Binding a surface rich in nonpolar side chains poses a problem of compensation. Covering those groups releases water, but any polar group buried along with them needs a new partner. The site considered here, on a phospholipase A2 from fruit bats (Pteropodinae), mixes aliphatic and aromatic side chains with exposed backbone, and the binder is a helical miniprotein of 94 residues. All structures and outcomes are a model's predictions, and none comes from the bench.

The target sequence is MKGLLILAWFLACGVHTVPGSLLNLMWMIEEVTGKNALINYAFYGCYCGWGGHGTPKDATDWCCWEHDRCYGRMEDNGCKYWTIYKHRVTRGLVTCERGSRCQMGLCNCDRKLVYCLKKNLRSYNNRYRHFPSFCCT

The starting binder is MSEKDKAKVKTLRIEISALKLELEPLQKLIDNIEGFIKEFKEEREKLKGSNSARGKYVKKMLRKAQAELKEKKFMKKFLESAKKSYQKEVKALQ

The predicted pose of the binder on its target:
Amino acid sequence: MKGLLILAWFLACGVHTVPGSLLNLMWMIEEVTGKNALINYAFYGCYCGWGGHGTPKDATDWCCWEHDRCYGRMEDNGCKYWTIYKHRVTRGLVTCERGSRCQMGLCNCDRKLVYCLKKNLRSYNNRYRHFPSFCCT
Amino acid sequence: MSEKDKAKVKTLRIEISALKLELEPLQKLIDNIEGFIKEFKEEREKLKGSNSARGKYVKKMLRKAQAELKEKKFMKKFLESAKKSYQKEVKALQ
Repeated sequence: MKGLLILAWFLACGVHTVPGSLLNLMWMIEEVTGKNALINYAFYGCYCGWGGHGTPKDATDWCCWEHDRCYGRMEDNGCKYWTIYKHRVTRGLVTCERGSRCQMGLCNCDRKLVYCLKKNLRSYNNRYRHFPSFCCT
Repeated sequence: MSEKDKAKVKTLRIEISALKLELEPLQKLIDNIEGFIKEFKEEREKLKGSNSARGKYVKKMLRKAQAELKEKKFMKKFLESAKKSYQKEVKALQ
């Protein structure tokens, strides 16, 4: 979920172009789950939106915990999280368009996230939507 | 208005929309933190003069909550300022 925080930072620092990778993640979440990414996931639990600490609060938060680790592995392999990739969504199925190793890897991290979020929509808990970091243990 | 200006306005409007969408959940988070701070302050007052483990925990949590509130209020002011600046730029190009 680091991408949502970076979007806010780029906009706040006066950068007039939004990196395509951040828009891809936001749109992929909305396309697959039906929920706006910023409203519903920017501050969810301990790991969604802002990288964090503690035990994830629920299944949705575990999705974000795993996504943070996925991006960490990509960074360890020299991939920039703002790498632009192309994708399609057809009948809820995400297809990562052919590209570089980094493009495919980041797209796959995001694809796994949105499938995990969709799978766990029934347990999405409004109590965690605006969750303070100090409550994470 | 030039084609270059039309494209810039379109980009700025997307960025303004994203800032608005981020500010809404941020304000709700700030409200939640303020609620916790109120509760911790009340409990600290009830434990005033006691040197209990609960009293030490409440003081620690209050400090953490106040630090997070300061951070989130700074983020809010920053995003609001960016939004106003972009809105001003859109107006100037029209």

The binder's first helix runs from target L11 and H16, past L38, I39 and F43, to the target's C-terminal segment, H130 to C135. The second helix returns from that segment, past target W50, toward A12. Each mutant is made from the baseline, the best design so far, and compared with it.

The first mutant carries K28->P/Y86->K. The predicted outcome for binding is no appreciable change. Proline at binder position 28 still rests against target H130, as lysine does. Binder Y86 lies on target L11 and hydrogen-bonds to the backbone of L11 and V15, whereas K86 only grazes L11 and G14. Those bonds appear dispensable, though a new contact between binder F78 and target W9 may compensate. Neither edit is kept.

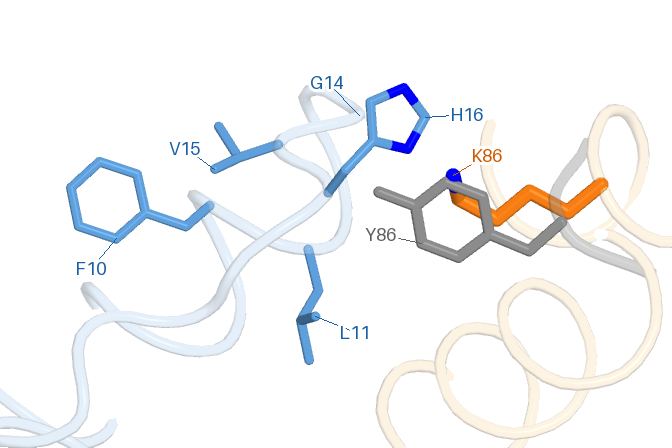
Y86->K beside target L11, G14 and V15, with the old side chain gray, the new one orange and target residues blue. Each close-up shows one of several predicted models, with close polar atoms joined by dashes; the discussion ignores those that don't recur across predictions.

Given L21->D, the model expects binding that is greatly diminished. Binder L21, on the first helix, sits against target L38 and I39, and the mutant has no reliable bound structure. A carboxylate facing these aliphatic side chains would shed water without gaining a partner, which probably explains the loss. Leucine stays.

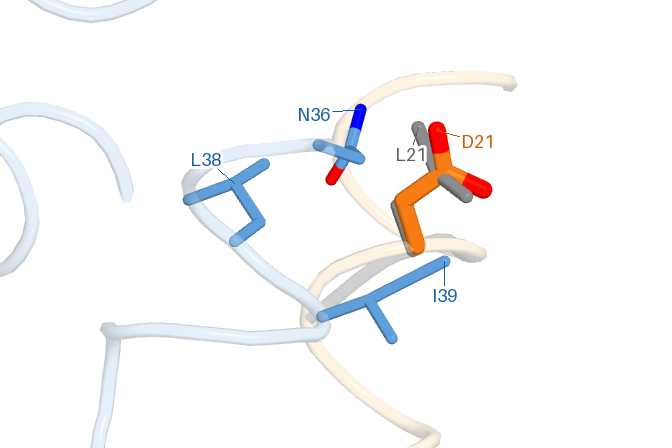
L21->D, superposed on the baseline pose, with target L38 and I39.

With K72->L/M75->G applied, predicted binding is sharply reduced. On the second helix, binder K72 brushes target F43 and M75 leans on W50; after the edits, the model cannot place the binder with confidence. Glycine removes a nonpolar side chain and tends to weaken helices, but the leucine may share the blame. Both edits are dropped.

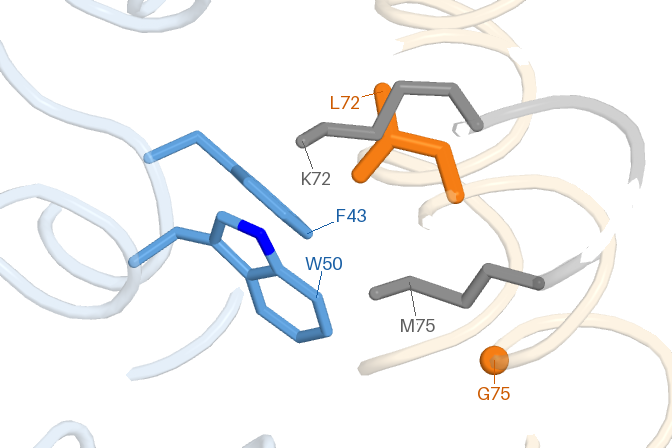
K72->L/M75->G with target F43 and W50.

The E15->M mutant is predicted to bind about as tightly as the baseline. Binder E15 touches target L11, H16 and V18 and hydrogen-bonds to the backbone of T17. Methionine retains the L11 and V18 contacts while giving up the rest, so the polar interaction seems to contribute little on balance. The baseline is unchanged.

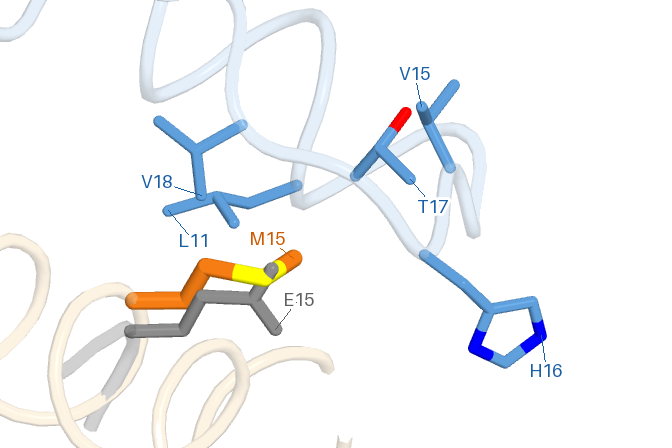
E15->M with target L11, H16, T17 and V18.

Modelled binding with L21->Y/L29->Q worsens greatly. Binder L21 normally covers target L38 and I39, while L29 nestles among F43, H130, F131 and P132. No dependable pose remains. Tyrosine may be too bulky for the first site, or glutamine too polar for the second, and the pair cannot tell us which. Both leucines are retained.

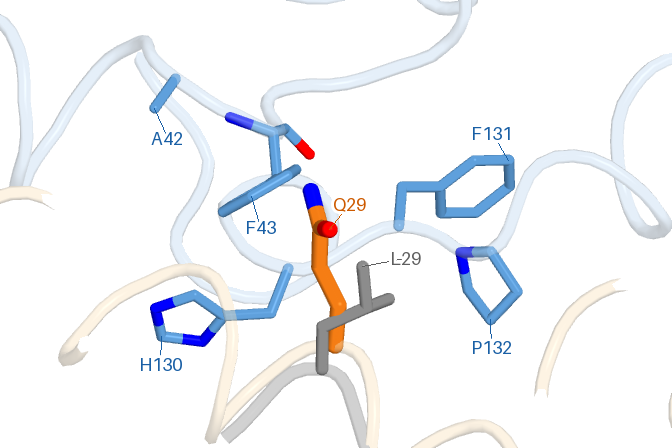
L29->Q, superposed on the baseline pose, with target F43, H130, F131 and P132.

The next change is E68->N, and the computed outcome is a steep decline. From the second helix, binder E68 lies along target P132, S133 and F134 and hydrogen-bonds to the backbone of the latter two. The mutant yields no convincing complex. A carboxylate is well suited to accepting bonds from neighboring backbone NH groups, and the shorter, neutral asparagine probably cannot reproduce that arrangement. Glutamate remains.

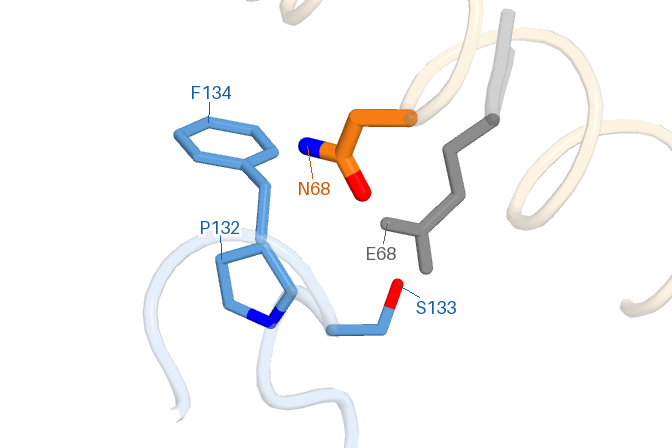
E68->N with target P132, S133 and F134.

Given A18->M, the model expects improved binding. Alanine at this position in the first helix scarcely reaches target L11 and L38. Methionine settles against target L11, L23 and M26, suggesting that its long, flexible side chain fills nonpolar space left vacant by the methyl group. Elsewhere, binder E15 gains a hydrogen bond to target H16, binder F78 meets W9, and binder Y86 loses its bond to the V15 backbone. This mutant becomes the baseline.

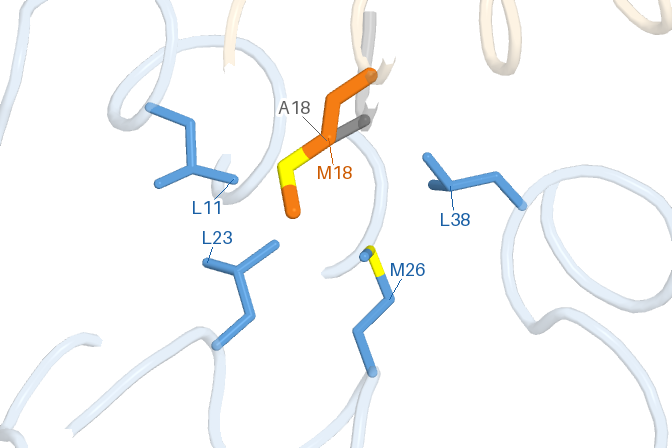
A18->M with target L11, L23, M26 and L38.

With F78->Q applied, binding is presumably maintained. The ring of binder F78, on the second helix, rests on target W9, whereas glutamine only skims A12. The bond from binder E15 to target H16 also lapses. An aromatic contact can look valuable and yet contribute little, as seems to be the case here. The edit is not adopted.

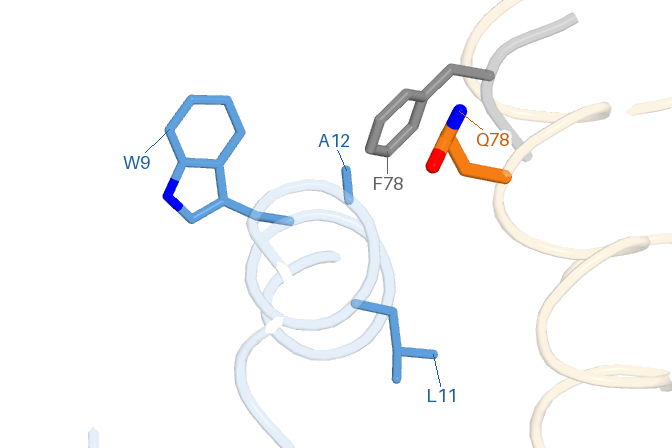
F78->Q with target W9, L11 and A12.

The E22->L/F36->Y mutant is predicted to bind more tightly than the baseline. Binder E22 contacts target A8, and leucine extends that contact to L38 and F43. Further along the first helix, Y36 covers the same target residues as F36, namely P132, F134 and C135. Binder M75 also engages target F43 and W50, and binder Y86 bonds to the G14 backbone. Replacing a charge with hydrocarbon in nonpolar surroundings is a plausible source of the gain, but neither edit is tested alone. Both are carried forward.

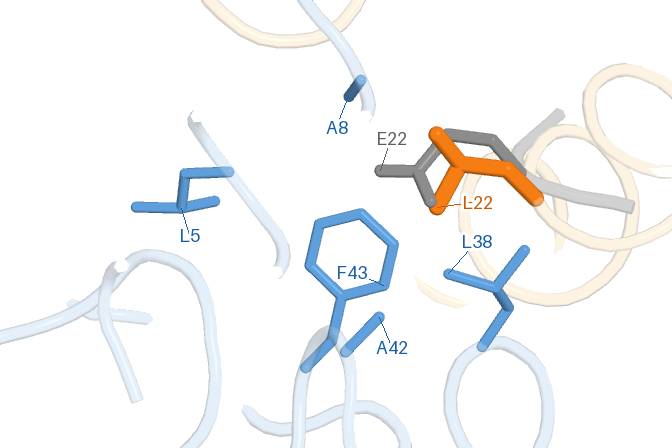
E22->L with target A8, L38 and F43.

Predicted binding with A82->M holds. Binder A82 touches target A12, while methionine lies on G14 instead. Nearby contacts shuffle: binder M18 trades target L11 for V18, binder L22 leaves A8, and binder E15 bonds to the V18 backbone in place of H16. The added bulk appears to redistribute contacts without net benefit, and alanine stays.

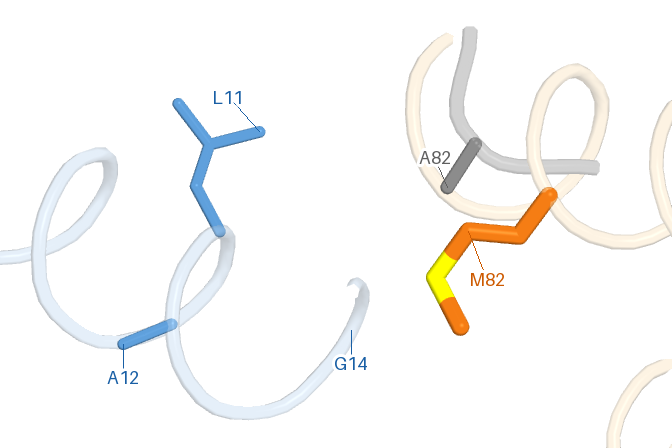
A82->M with target L11, A12 and G14.

Another change is made to the binder, E68->Y. The expected outcome is a large decline. Tyrosine still lies against target P132, S133 and F134, but the glutamate's backbone hydrogen bonds are gone. Binder F40 also loses target F134 and binder M75 loses F43, though binder L79 picks up A8. Covering this segment apparently cannot substitute for satisfying its backbone. The edit is discarded.

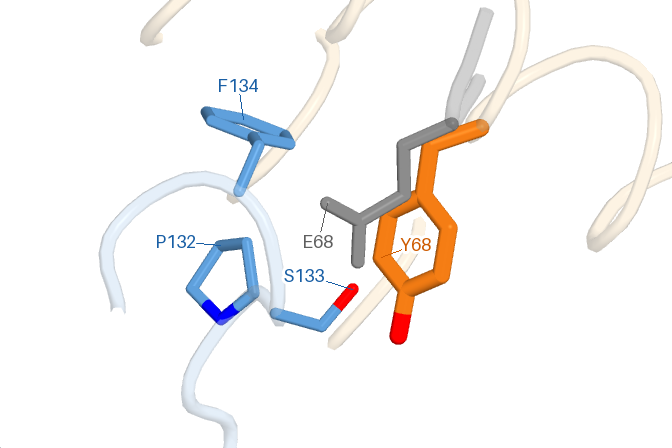
E68->Y with target P132, S133 and F134.

Given L29->W/E68->L, the model expects much weaker binding. It finds no trustworthy placement for the binder. Tryptophan may crowd the space that binder L29 occupies among target F43, H130, F131 and P132, and a leucine side chain at 68 cannot hydrogen-bond to S133 or F134. Losing the glutamate could suffice, so the effect of tryptophan is unresolved. The baseline stands.

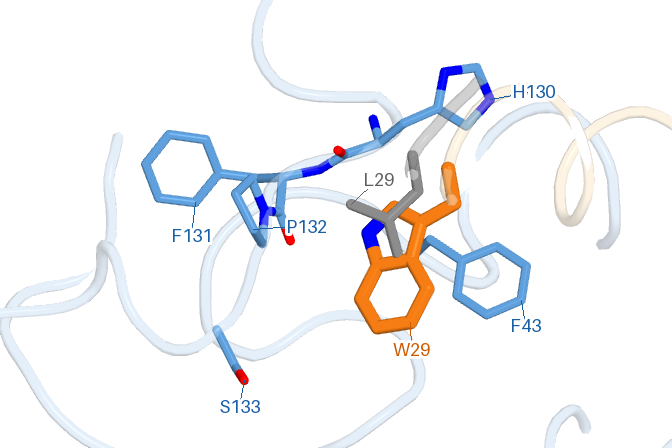
L29->W with target F43, H130, F131 and P132.

With F78->S/Y86->K applied, predicted binding is essentially maintained. In this baseline, binder F78 covers target W9, A12 and C13, and binder Y86 touches G14 and H16 while bonding to the backbone of L11 and G14. Serine and lysine make only glancing contact, with A12 and G14 respectively. Binder L79 moves onto target A12, and binder E15 exchanges H16 for the V18 backbone. This end of the interface seems able to spare both rings, but the mutant offers no advantage and is set aside.

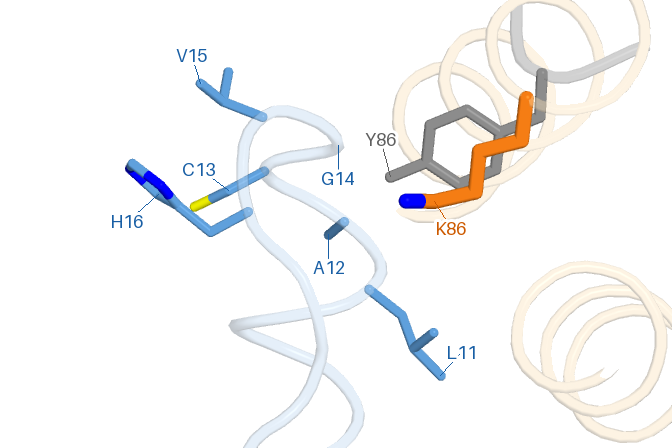
Y86->K with target L11, G14 and H16.

The E15->A/F78->M mutant is expected to bind about as well as the baseline. Binder E15 touches target L11 and bonds to H16, whereas alanine hardly reaches L11. Methionine at 78 keeps target W9 but releases A12 and C13, and binder Y86 slips off H16. The result agrees with the earlier tolerance at both positions. Neither edit is retained.

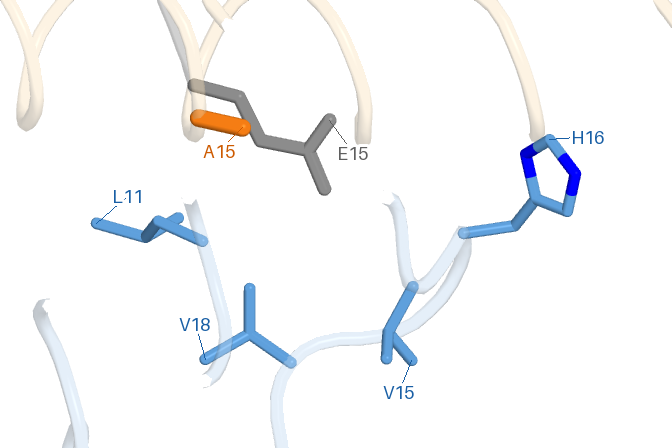
E15->A with target L11, H16 and V18.

Computed binding with E68->K/Y86->V worsens severely. Binder K68 touches target F134 and forms a hydrogen bond to S133, but the glutamate's backbone bonds disappear. Valine at 86 has no persistent partner, unlike the tyrosine it replaces. Binder E15, F40 and M75 also lose interactions with target H16, F134 and F43, respectively. Since other mutants tolerate losing Y86, the likelier cause is K68, whose ammonium group cannot accept hydrogen bonds, although the pair does not isolate it. Both edits are dropped.

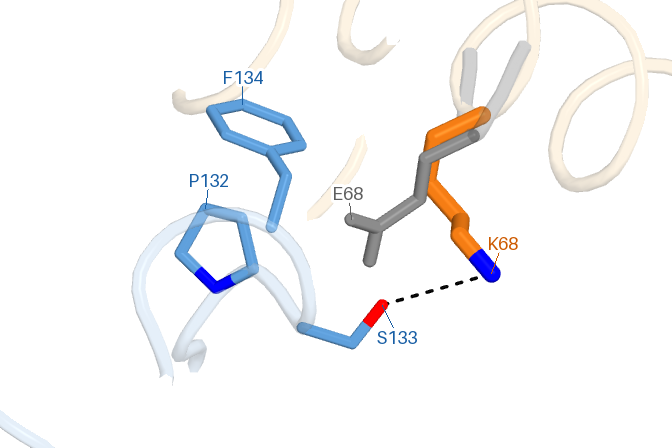
E68->K with target P132, S133 and F134.

A further change is made, F78->D, and the predicted outcome is little or no change. Aspartate gives up the ring's contacts with target W9, A12 and C13, apart from a faint touch on A12. Binder L79 gains target A12, while binder M75 loses F43. The same substitution that is so costly at binder position 21 is tolerated here, perhaps because the carboxylate can remain in water. Phenylalanine stays.

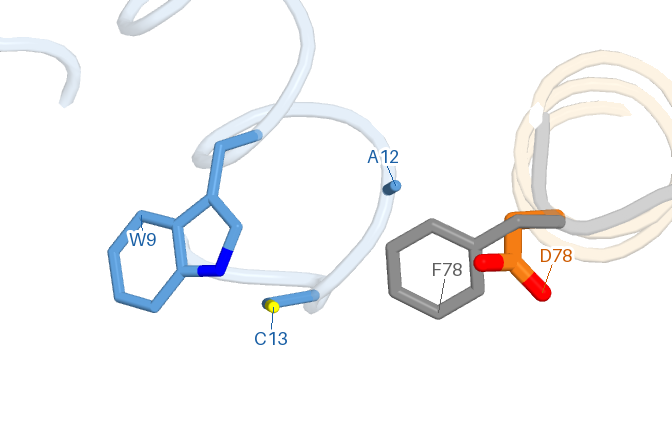
F78->D with target W9, A12 and C13.

The best design overall carries A18->M/E22->L/F36->Y. It is predicted to bind far better than the starting binder, with a confidently modelled interface.

Its sequence is MSEKDKAKVKTLRIEISMLKLLLEPLQKLIDNIEGYIKEFKEEREKLKGSNSARGKYVKKMLRKAQAELKEKKFMKKFLESAKKSYQKEVKALQ

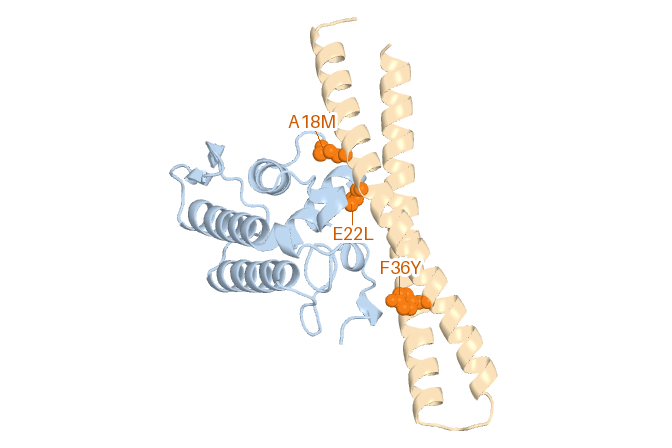
The final complex, with the target pale blue, the binder pale orange and the side chains that differ from the start as orange spheres.

For this target, the predictions favor a nonpolar face on the binder's first helix. Position 18 benefits from a long hydrophobic side chain that reaches target L11, L23 and M26, and position 21 favors leucine against L38 and I39. Leucine at 22, facing target A8, L38 and F43, is supported jointly with tyrosine at 36. Binder L29 and M75 are prudent to keep, though the evidence for each comes only from paired edits.

The clearest polar preference is for glutamate at binder position 68, bonded to the backbone of target S133 and F134; every mutant lacking it fares much worse in the model. Binder positions 15, 78, 82 and 86, near the target's N-terminal stretch, accept the substitutions tried in most mutants without predicted gain or loss, the exception being one that also lacks E68. The predictions argue chiefly against placing a charge beside target L38 and I39, and against exchanging that glutamate for a side chain that leaves the target's backbone unsatisfied.